Client: My target is an S1 motif domain-containing protein from Bacteroidota, possibly just one domain of it: MSFKIVGTAKYMDLGTGFWGIVSDDGNEYLPMPMPDQLKLDGHKVECKAVKIDAMNMFMWGEPVRIVSFKTLNP

The starting design is an antibody Fv: VH: EVQLLESGGDLIQPGGSLRLSCAASGVTVSKYPMSWVRQAPGKGLEWVSIINKYGNILYADSVKGRFTISRDNSKNTLYLQMHSLRAEDTAVYYCARVDRYFSFEVWGKGTTVTVSS VL: DIVMTQSPSFLSASVGDRVTITCRASQGIRDKLAWYQQKPGKAPKLLIQAANILHSGVPSRFSGSGSGTEFTLTISSLQPEDFATYYCQQAYEPPYTFGQGTKVEIK

Predicted complex (target, then binder):
């Protein structure tokens, strides 16, 4: 059920504004919510996620829940 | 080069059903958010529904429970299934490709739905 | 729902005139606004996105400005092909709502 995401945290200045993750292979994910520790625009992230069936009011990305993440170098 | 062509509009009685089609060329509909927008005779524009490339869907409150947006990727076609049609659904229906700014970037030519006794 | 109100609803102008159309949002929408042109019997055509970004292929006489709740579309020198109805649309949150339109006619 869970899967690994390796990519970049991005703040998306679209609509009302939201945090996303763009994976290295080009997929777009919408964490609902984005963990505060990952809210660093342009920073690399490595996390595990599950896809969720949630209403996506931003219409960007695939809704996911972040279940764990690595804190990468300071 | 990108073209969207709607079809399926008709004259129908209240309570009836119709399915609108939007055939696309020069663009793959599964790779972009796609939307239906309608315009009643002599009136302004009203957003109806949107589907994104991940299959997330939103509807205007006026059509929730009565209309269903979908797409068939093998036919590169967007659909709007309409049930329980009302007089106030009378409009030209446009399909549109949605850009990253949630503007309606490419529009079809429209198909006319008339709901009348 | 965010209500978009355009003014004026109707505008009479001559070729060569500077034309300004205003769009007001019922709440702040930052710069999330688009402008469209529609001629009779035709689909709308996107002119401006993100309040001030000119869409590809749109003449430079069109420009947009504003943020928050108040936005303007300006045509610096009106041309014969610019007689049309203009709509604003907020792209801030669903439902994506449009202004009621501004019809620009020849004087």
């Amino acid at each position: 059920m869970s899967f690994k995401i390796v990519g970049t945290a991005k703040y998306m200045d679209l609509g009302t504004g939201f945090w996303g993750i763009v994976s290295d292979d080009g997929n777009e994910y919408l964490p609902m919510p984005m963990p505060d520790q990952l809210k660093l625009d342009g920073h690399k992230v490595e996390c595990k996620a599950v896809k969720i069936d949630a209403m996506n009011m931003f219409m960007w990305g695939e809704p996911v829940r972040i279940v764990s993440f690595k804190t990468l170098n300071p | 080069e990108v073209q969207l062509l709607e079809s399926g509009g008709d004259l129908i009685q209240p309570g009836g059903s119709l399915r609108l089609s939007c055939a696309a060329s020069g663009v793959t509909v599964s790779k972009y958010p796609m939307s239906w927008v309608r315009q009643a005779p002599g009136k302004g524009l009203e957003w109806v529904s949107i589907i994104n490339k991940y299959g997330n869907i939103l509807y205007a409150d006026s059509v929730k429970g009565r209309f269903t947006i979908s797409r068939d990727n093998s036919k590169n076609t967007l659909y709007l299934q309409m049930h329980s049609l009302r007089a106030e659904d009378t409009a030209v229906y446009y399909c549109a490709r949605v850009d990253r700014y949630f503007s309606f970037e490419v529009w079809g030519k429209g198909t006319t739905v008339t709901v009348s006794s | 729902d965010i209500v978009m109100t355009q003014s004026p609803s109707f505008l009479s102008a001559s070729v060569g005139d500077r034309v300004t159309i205003t769009c007001r949002a019922s709440q702040g929408i930052r710069d999330k606004l688009a402008w469209y042109q529609q001629k009779p019997g035709k689909a709308p055509k996107l002119l401006i996105q993100a309040a001030n970004i000119l869409h590809s292929g749109v003449p430079s006489r069109f420009s947009g400005s504003g943020s928050g709740t108040e936005f303007t579309l300006t045509i610096s020198s009106l041309q014969p092909e610019d007689f049309a109805t203009y709509y604003c649309q907020q792209a801030y949150e669903p439902p994506y709502t449009f202004g009621q339109g501004t019809k620009v006619e020849i004087k």

How does it sit?

Consultant: All structures here are predictions, and each verdict on binding comes from scoring them, not from measurement. Numbering runs sequentially along each chain; binder residues carry VH or VL, and unlabelled residues are the target's.

The Fv spans two target loops. On one, Met59 lies against VH Ile50, VH Asn52, VH Asn56, VH Leu58 and VH Phe102, while VH Lys53 and VH Tyr54 reach Glu28 on a strand. The other loop, Asp13 to Thr16, meets VL Arg30, VL Lys32 and VL Tyr92.

Client: What does VH p.Asn56Ile do?

Consultant: VH Asn56 hydrogen-bonds to the target's own Asn56 and rests against Met59. The change is predicted to be severely damaging. No reliable complex emerges, so I can only infer that the amide's hydrogen bond, which isoleucine cannot make, matters.

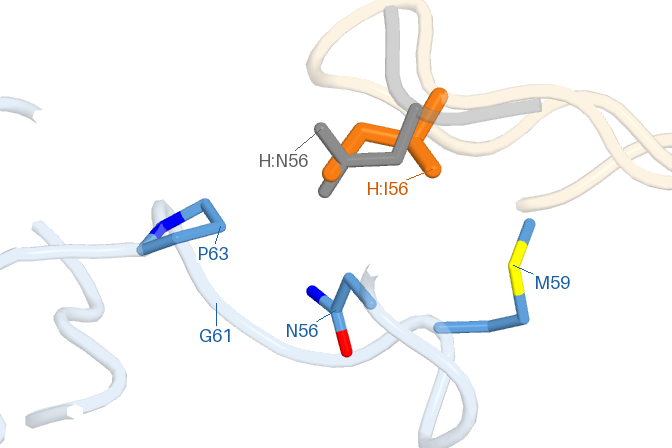
VH p.Asn56Ile near target Asn56 and Met59, with the old side chain gray, the new one orange and target residues blue. Here and below, any dashes link polar atoms that lie close in one sampled model; the text goes by what most predictions agree on, which may be fewer bonds.

Client: And VH p.Ile50Val?

Consultant: VH Ile50 touches Met59. This variant is about level by the score, so the baseline, the best design so far, stays. Valine still reaches Met59, suggesting the extra carbon is dispensable.

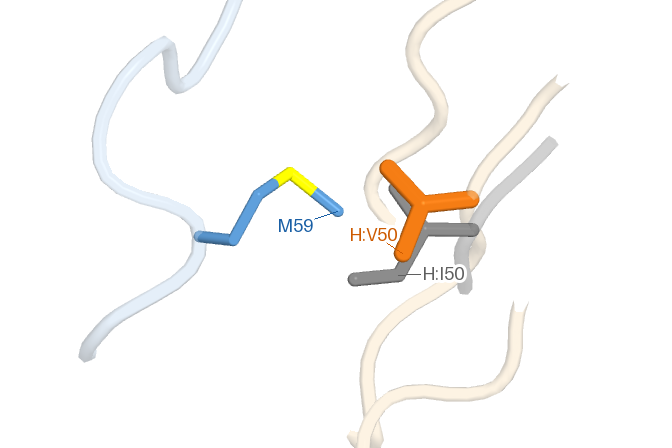
VH p.Ile50Val beside target Met59.

Client: How about VH p.Pro33Leu?

Consultant: VH Pro33, in CDR-H1, has no consistent target contact. Leucine is predicted to be advantageous and enters the baseline. It reaches Met59, and VH Tyr101 now meets Leu14. Covering more of the nonpolar methionine is a likely source of the gain.

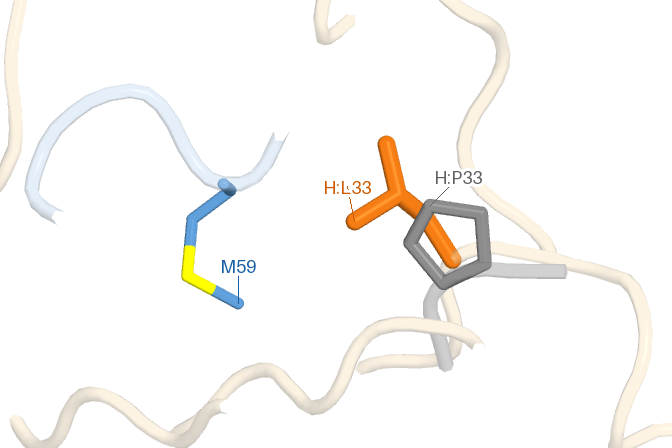
VH p.Pro33Leu beside target Met59.

Client: What about VH p.Tyr32Ser + p.Arg100Leu + p.Phe102Met, with VL p.Asp31Asn?

Consultant: VH Arg100 grazes Leu14 and VH Phe102 touches Met59; the other two make no lasting contact. The variant is superior by the score, and all four changes carry forward. VH Leu100 settles against Leu14, VH Met102 keeps the Met59 contact, and the others remain uninvolved. Closer contact with Leu14 may help, but no change is isolated.

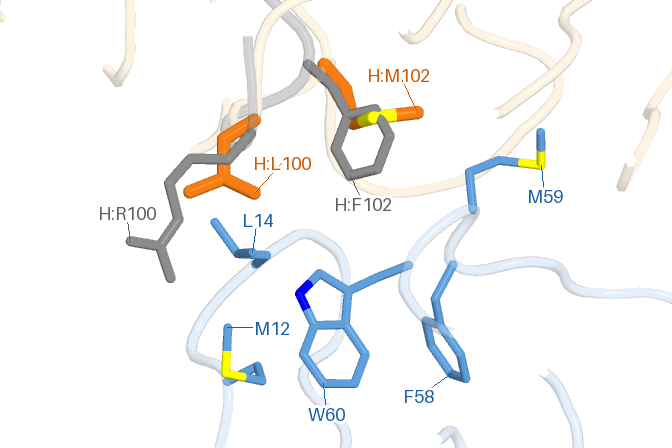
VH p.Arg100Leu + p.Phe102Met near target Leu14 and Met59.

Client: And VH p.Asp99Thr + VL p.Tyr96Trp?

Consultant: VH Asp99 has no regular partner, and VL Tyr96 brushes Met57. The pair is predicted to be advantageous and joins the baseline. VL Trp96 skims Met57 and Met59, VH Thr99 still has no partner, and VL Arg30 loses a salt bridge to Asp13. These contacts do not readily explain the gain.

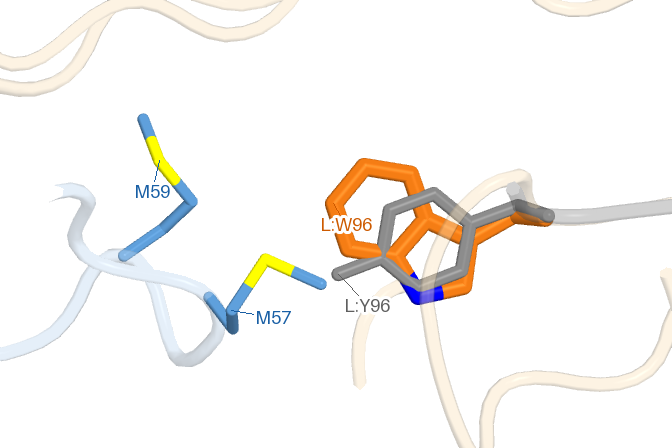
VL p.Tyr96Trp near target Met57 and Met59.

Client: What happens with VH p.Ile51Leu?

Consultant: VH Ile51 only grazes Met59. The swap is predicted to be tolerated, leaving the baseline unchanged. Leucine is just as peripheral, which probably explains the small effect.

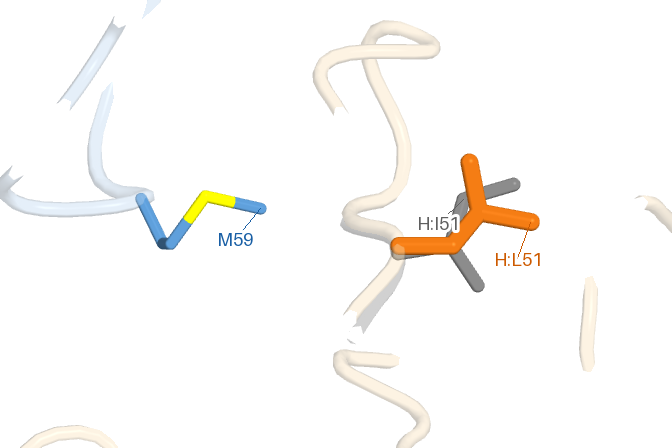
VH p.Ile51Leu near target Met59.

Client: And VH p.Tyr101Phe + VL p.Ala91Gly?

Consultant: VH Tyr101 rests on Leu14, and VL Ala91 brushes Gly15. By the score, little changes, and neither is adopted. Both contacts persist, though VL Lys32 loses its hydrogen bond to the Asp13 backbone. The tyrosine hydroxyl appears unnecessary against a nonpolar partner.

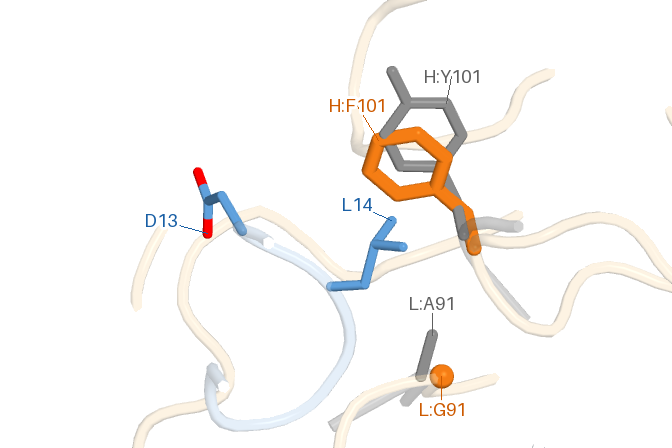
VH p.Tyr101Phe + VL p.Ala91Gly near target Asp13 and Leu14.

Client: How does VH p.Leu33Ala + p.Thr99Ser fare with VL p.Lys32Ile + p.Glu93Ile?

Consultant: VH Leu33 covers Met59, VH Thr99 has no partner, and VL Glu93 grazes Thr16. VL Lys32 binds Asp13 by a salt bridge and a hydrogen bond to its backbone, and lies along Leu14 and Gly15. The variant is far inferior by the score.

VH Ala33 falls short of Met59, and VL Ile32 merely brushes Gly15. VL Arg30 regains Asp13, but it and VL Tyr92 lose their hydrogen bonds to Thr16. A weakened hold on both loops is the likely cause.

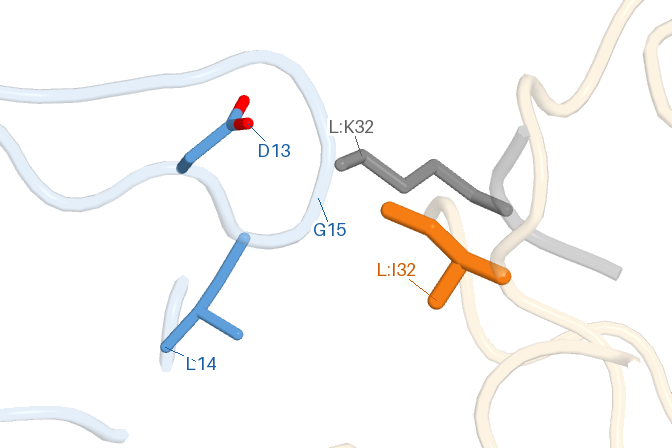
VL p.Lys32Ile near target Asp13, Leu14 and Gly15.

Client: What of VH p.Asn56Phe + p.Leu58Tyr, with VL p.Tyr92Phe + p.Trp96Arg?

Consultant: VH Asn56 bonds to target Asn56, and VH Leu58 spans Met55, Met57 and Met59. VL Tyr92 lies on Gly15 and Thr16, bonding backbone to backbone with the latter, while VL Trp96 skims Met57 and Met59. This set is predicted to be heavily damaging.

VH Phe56 touches Pro63 instead, VH Tyr58 retains only Met55, VL Phe92 loses the backbone bond, and VL Arg96 just grazes Met57. Lost hydrogen bonds and poorer methionine coverage could both contribute.

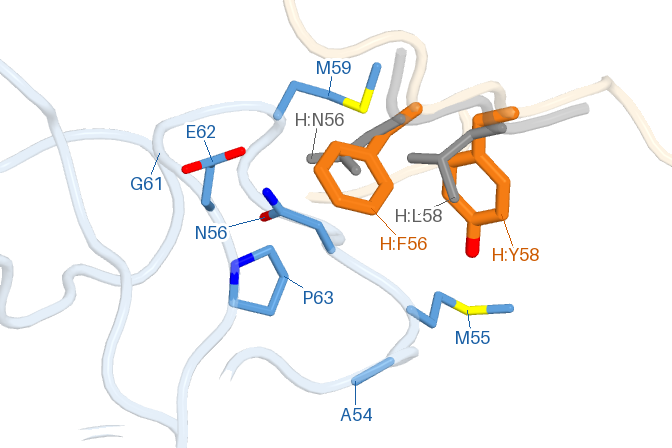
VH p.Asn56Phe + p.Leu58Tyr near target Met55, Asn56, Met59 and Pro63.

Client: And VH p.Asn56Tyr + VL p.Arg30Tyr?

Consultant: VH Asn56 has its bond to target Asn56, and VL Arg30 hydrogen-bonds to the Gly15 and Thr16 backbone. The pair comes out greatly inferior by the score. VH Tyr56 touches Asn56, Glu62 and Pro63 without that bond, VL Tyr30 disengages, and VL Lys32 shifts its backbone bond from Asp13 to Gly15. The rings apparently cannot replace the polar contacts, though either change could be responsible.

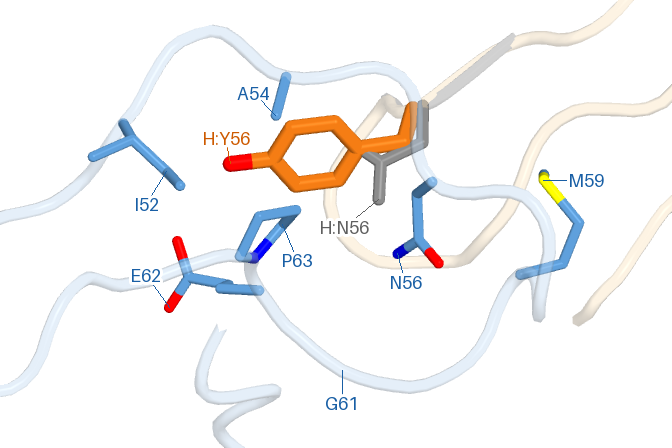
VH p.Asn56Tyr near target Asn56, Glu62 and Pro63.

Client: What about VH p.Ile50Tyr + p.Asn56Ile?

Consultant: Both original residues border Met59, and VH Asn56 supplies its hydrogen bond. The prediction is severely damaging, with no dependable complex to inspect. VH p.Asn56Ile alone does the same, so this says little about the tyrosine.

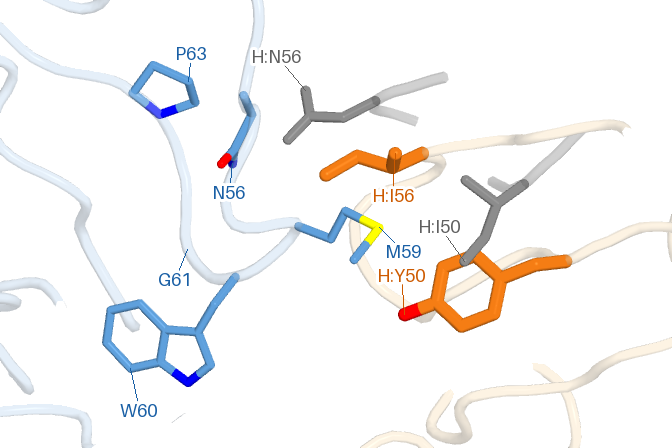
VH p.Ile50Tyr + p.Asn56Ile near target Asn56 and Met59.

Client: And VH p.Leu33Ala + p.Ile51Leu + p.Leu100Thr + p.Tyr101Leu?

Consultant: The first two positions meet Met59, VH Ile51 only lightly; the other two rest on Leu14. The variant is inferior by the score. VH Ala33 loses Met59, and VH Thr100 and VH Leu101 only skim Leu14. Since VH p.Ile51Leu is tolerated alone, reduced nonpolar contact from the others is the likelier cause.

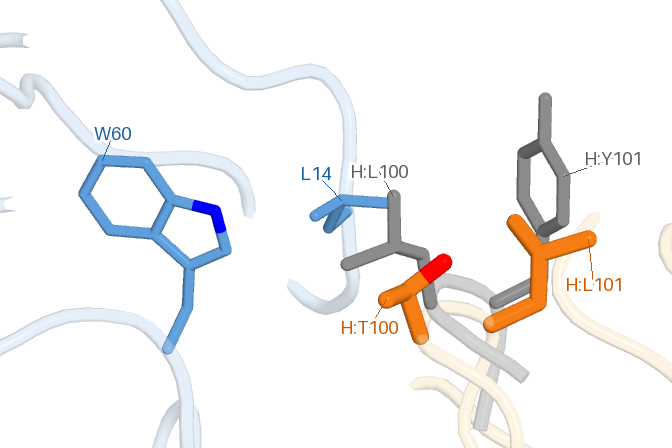
VH p.Leu100Thr + p.Tyr101Leu near target Leu14 and Trp60.

Client: How about VH p.Thr99Ser + p.Leu100Lys + p.Tyr101Arg, with VL p.Pro94Val?

Consultant: VH Thr99 has no partner, VH Leu100 and VH Tyr101 touch Leu14, and VL Pro94 touches Met57. The combination is predicted to be tolerated, and the baseline stands. VH Lys100 keeps Leu14, VH Arg101 only grazes it, and VL Val94 keeps Met57. Lysine's long hydrocarbon stem may stand in for leucine.

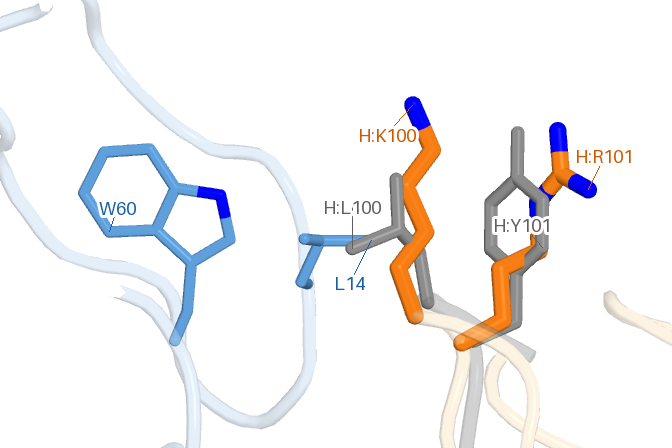
VH p.Leu100Lys + p.Tyr101Arg near target Leu14 and Trp60.

Client: And VH p.Leu58Phe with VL p.Lys32Gln + p.Tyr92Arg + p.Glu93Lys?

Consultant: VH Leu58 spans the methionines, VL Lys32 pairs with Asp13, VL Tyr92 holds Gly15 and Thr16, and VL Glu93 brushes Thr16. The score ranks this far inferior. No trustworthy arrangement is predicted. Glutamine cannot form the salt bridge, but with contacts on both loops altered, the cause stays uncertain.

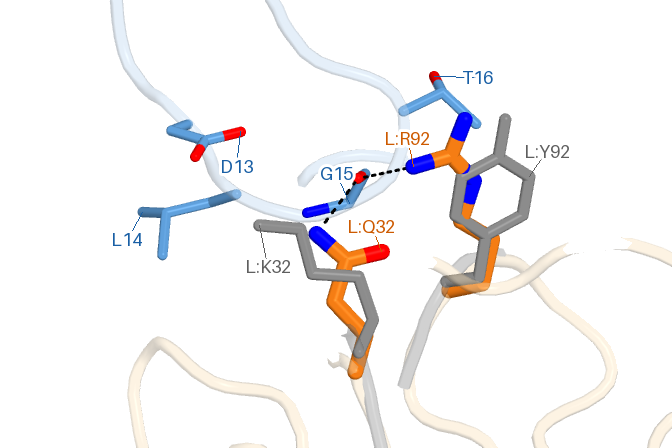
VL p.Lys32Gln + p.Tyr92Arg near target Asp13, Leu14, Gly15 and Thr16.

Client: What does VH p.Leu33Ile + p.Ile50Asn + p.Tyr54Trp do with VL p.Pro94Ala?

Consultant: VH Leu33 and VH Ile50 flank Met59, and VL Pro94 touches Met57. VH Tyr54 hydrogen-bonds to Glu28 and lies over Gly61 and Glu62. Together the changes are predicted to be strongly damaging.

VH Trp54 adds contact with Trp60 but touches Glu28 without the bond. VH Ile33 and VH Asn50 still reach Met59, VH Asn56 no longer does, and VL Ala94 only skims Met57. The lost bond or a polar amide against methionine might be responsible.

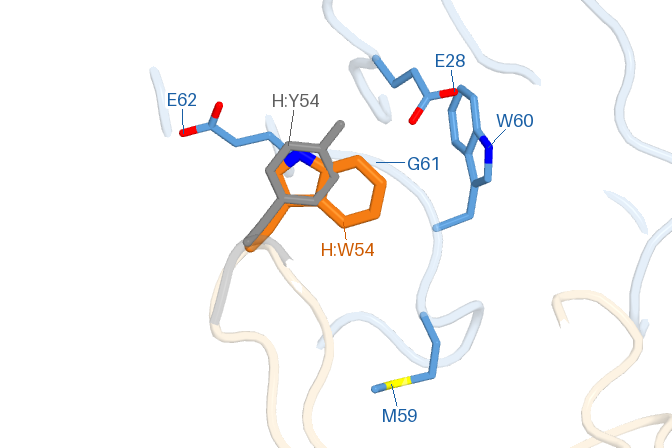
VH p.Tyr54Trp near target Glu28, Trp60, Gly61 and Glu62.

Client: And VH p.Asn56Lys?

Consultant: The asparagine bonds to target Asn56 and touches Met59. Lysine is far inferior by the score. It forms a salt bridge with Asp53 and touches Pro63, abandoning both original partners. As with the other replacements here, the short amide's fit seems to be what is missing, and a new charge pair does not compensate.

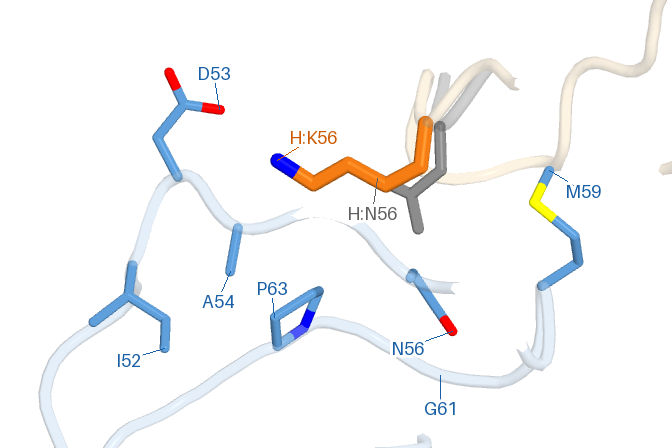
VH p.Asn56Lys near target Asp53, Asn56, Met59 and Pro63.

Client: What about VH p.Leu58Pro + VL p.Ala91His?

Consultant: VH Leu58 touches Met55, Met57 and Met59; VL Ala91 brushes Gly15. This pair is predicted to be damaging. VH Pro58 keeps only Met59, while VL His91 stays marginal. The hydrogen bonds from VH Tyr54 and VH Asn56 also disappear, as does the VH Leu100 contact with Leu14. Proline may distort CDR-H2, though the histidine is not ruled out.

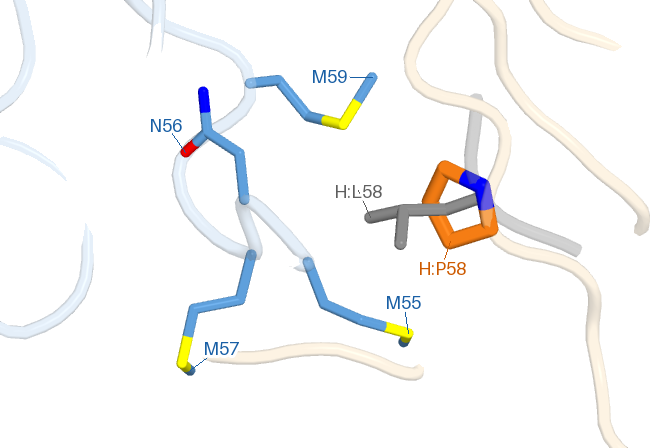
VH p.Leu58Pro near target Met55, Asn56, Met57 and Met59.

Client: Which design is best overall?

Consultant: The baseline carrying VH p.Tyr32Ser + p.Pro33Leu + p.Asp99Thr + p.Arg100Leu + p.Phe102Met and VL p.Asp31Asn + p.Tyr96Trp. It is far superior to the start by the score, and its interface is confidently predicted.

Its sequences are: VH: EVQLLESGGDLIQPGGSLRLSCAASGVTVSKSLMSWVRQAPGKGLEWVSIINKYGNILYADSVKGRFTISRDNSKNTLYLQMHSLRAEDTAVYYCARVTLYMSFEVWGKGTTVTVSS VL: DIVMTQSPSFLSASVGDRVTITCRASQGIRNKLAWYQQKPGKAPKLLIQAANILHSGVPSRFSGSGSGTEFTLTISSLQPEDFATYYCQQAYEPPWTFGQGTKVEIK

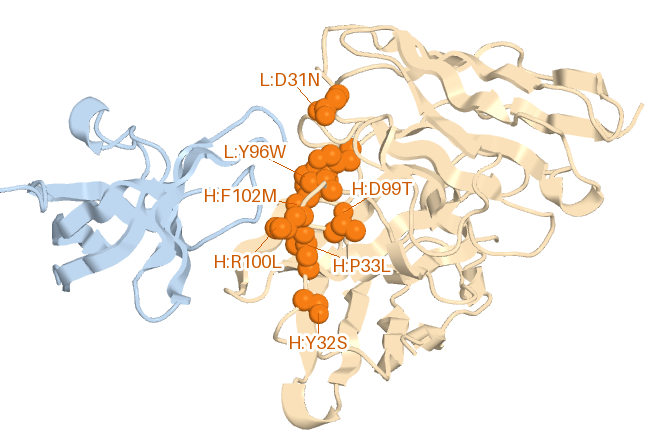
The final complex, with the target pale blue, the binder pale orange and side chains differing from the start as orange spheres.

Client: So what does this target want from a binder?

Consultant: The predictions favor nonpolar cover for its methionines: leucine at VH 33 and isoleucine or valine at VH 50 against Met59, with VH Leu58 also reaching Met55 and Met57. Leu14 is less particular, accepting leucine or lysine at VH 100 and several side chains at VH 101.

Around these they favor specific polar partners, most clearly VH Asn56 for target Asn56. VH Asn52 bonds to the Met59 backbone, VH Lys53 and VH Tyr54 engage Glu28, VL Lys32 pairs with Asp13, and VL Arg30 and VL Tyr92 hold the backbone around Thr16. Those roles are less certain, since none of these residues is changed alone.

The predictions argue against replacing VH Asn56 and, more tentatively, against shrinking VH Leu33, putting a ring at VH 58, removing the charge at VL 32, or trading hydrogen bonds for bulk.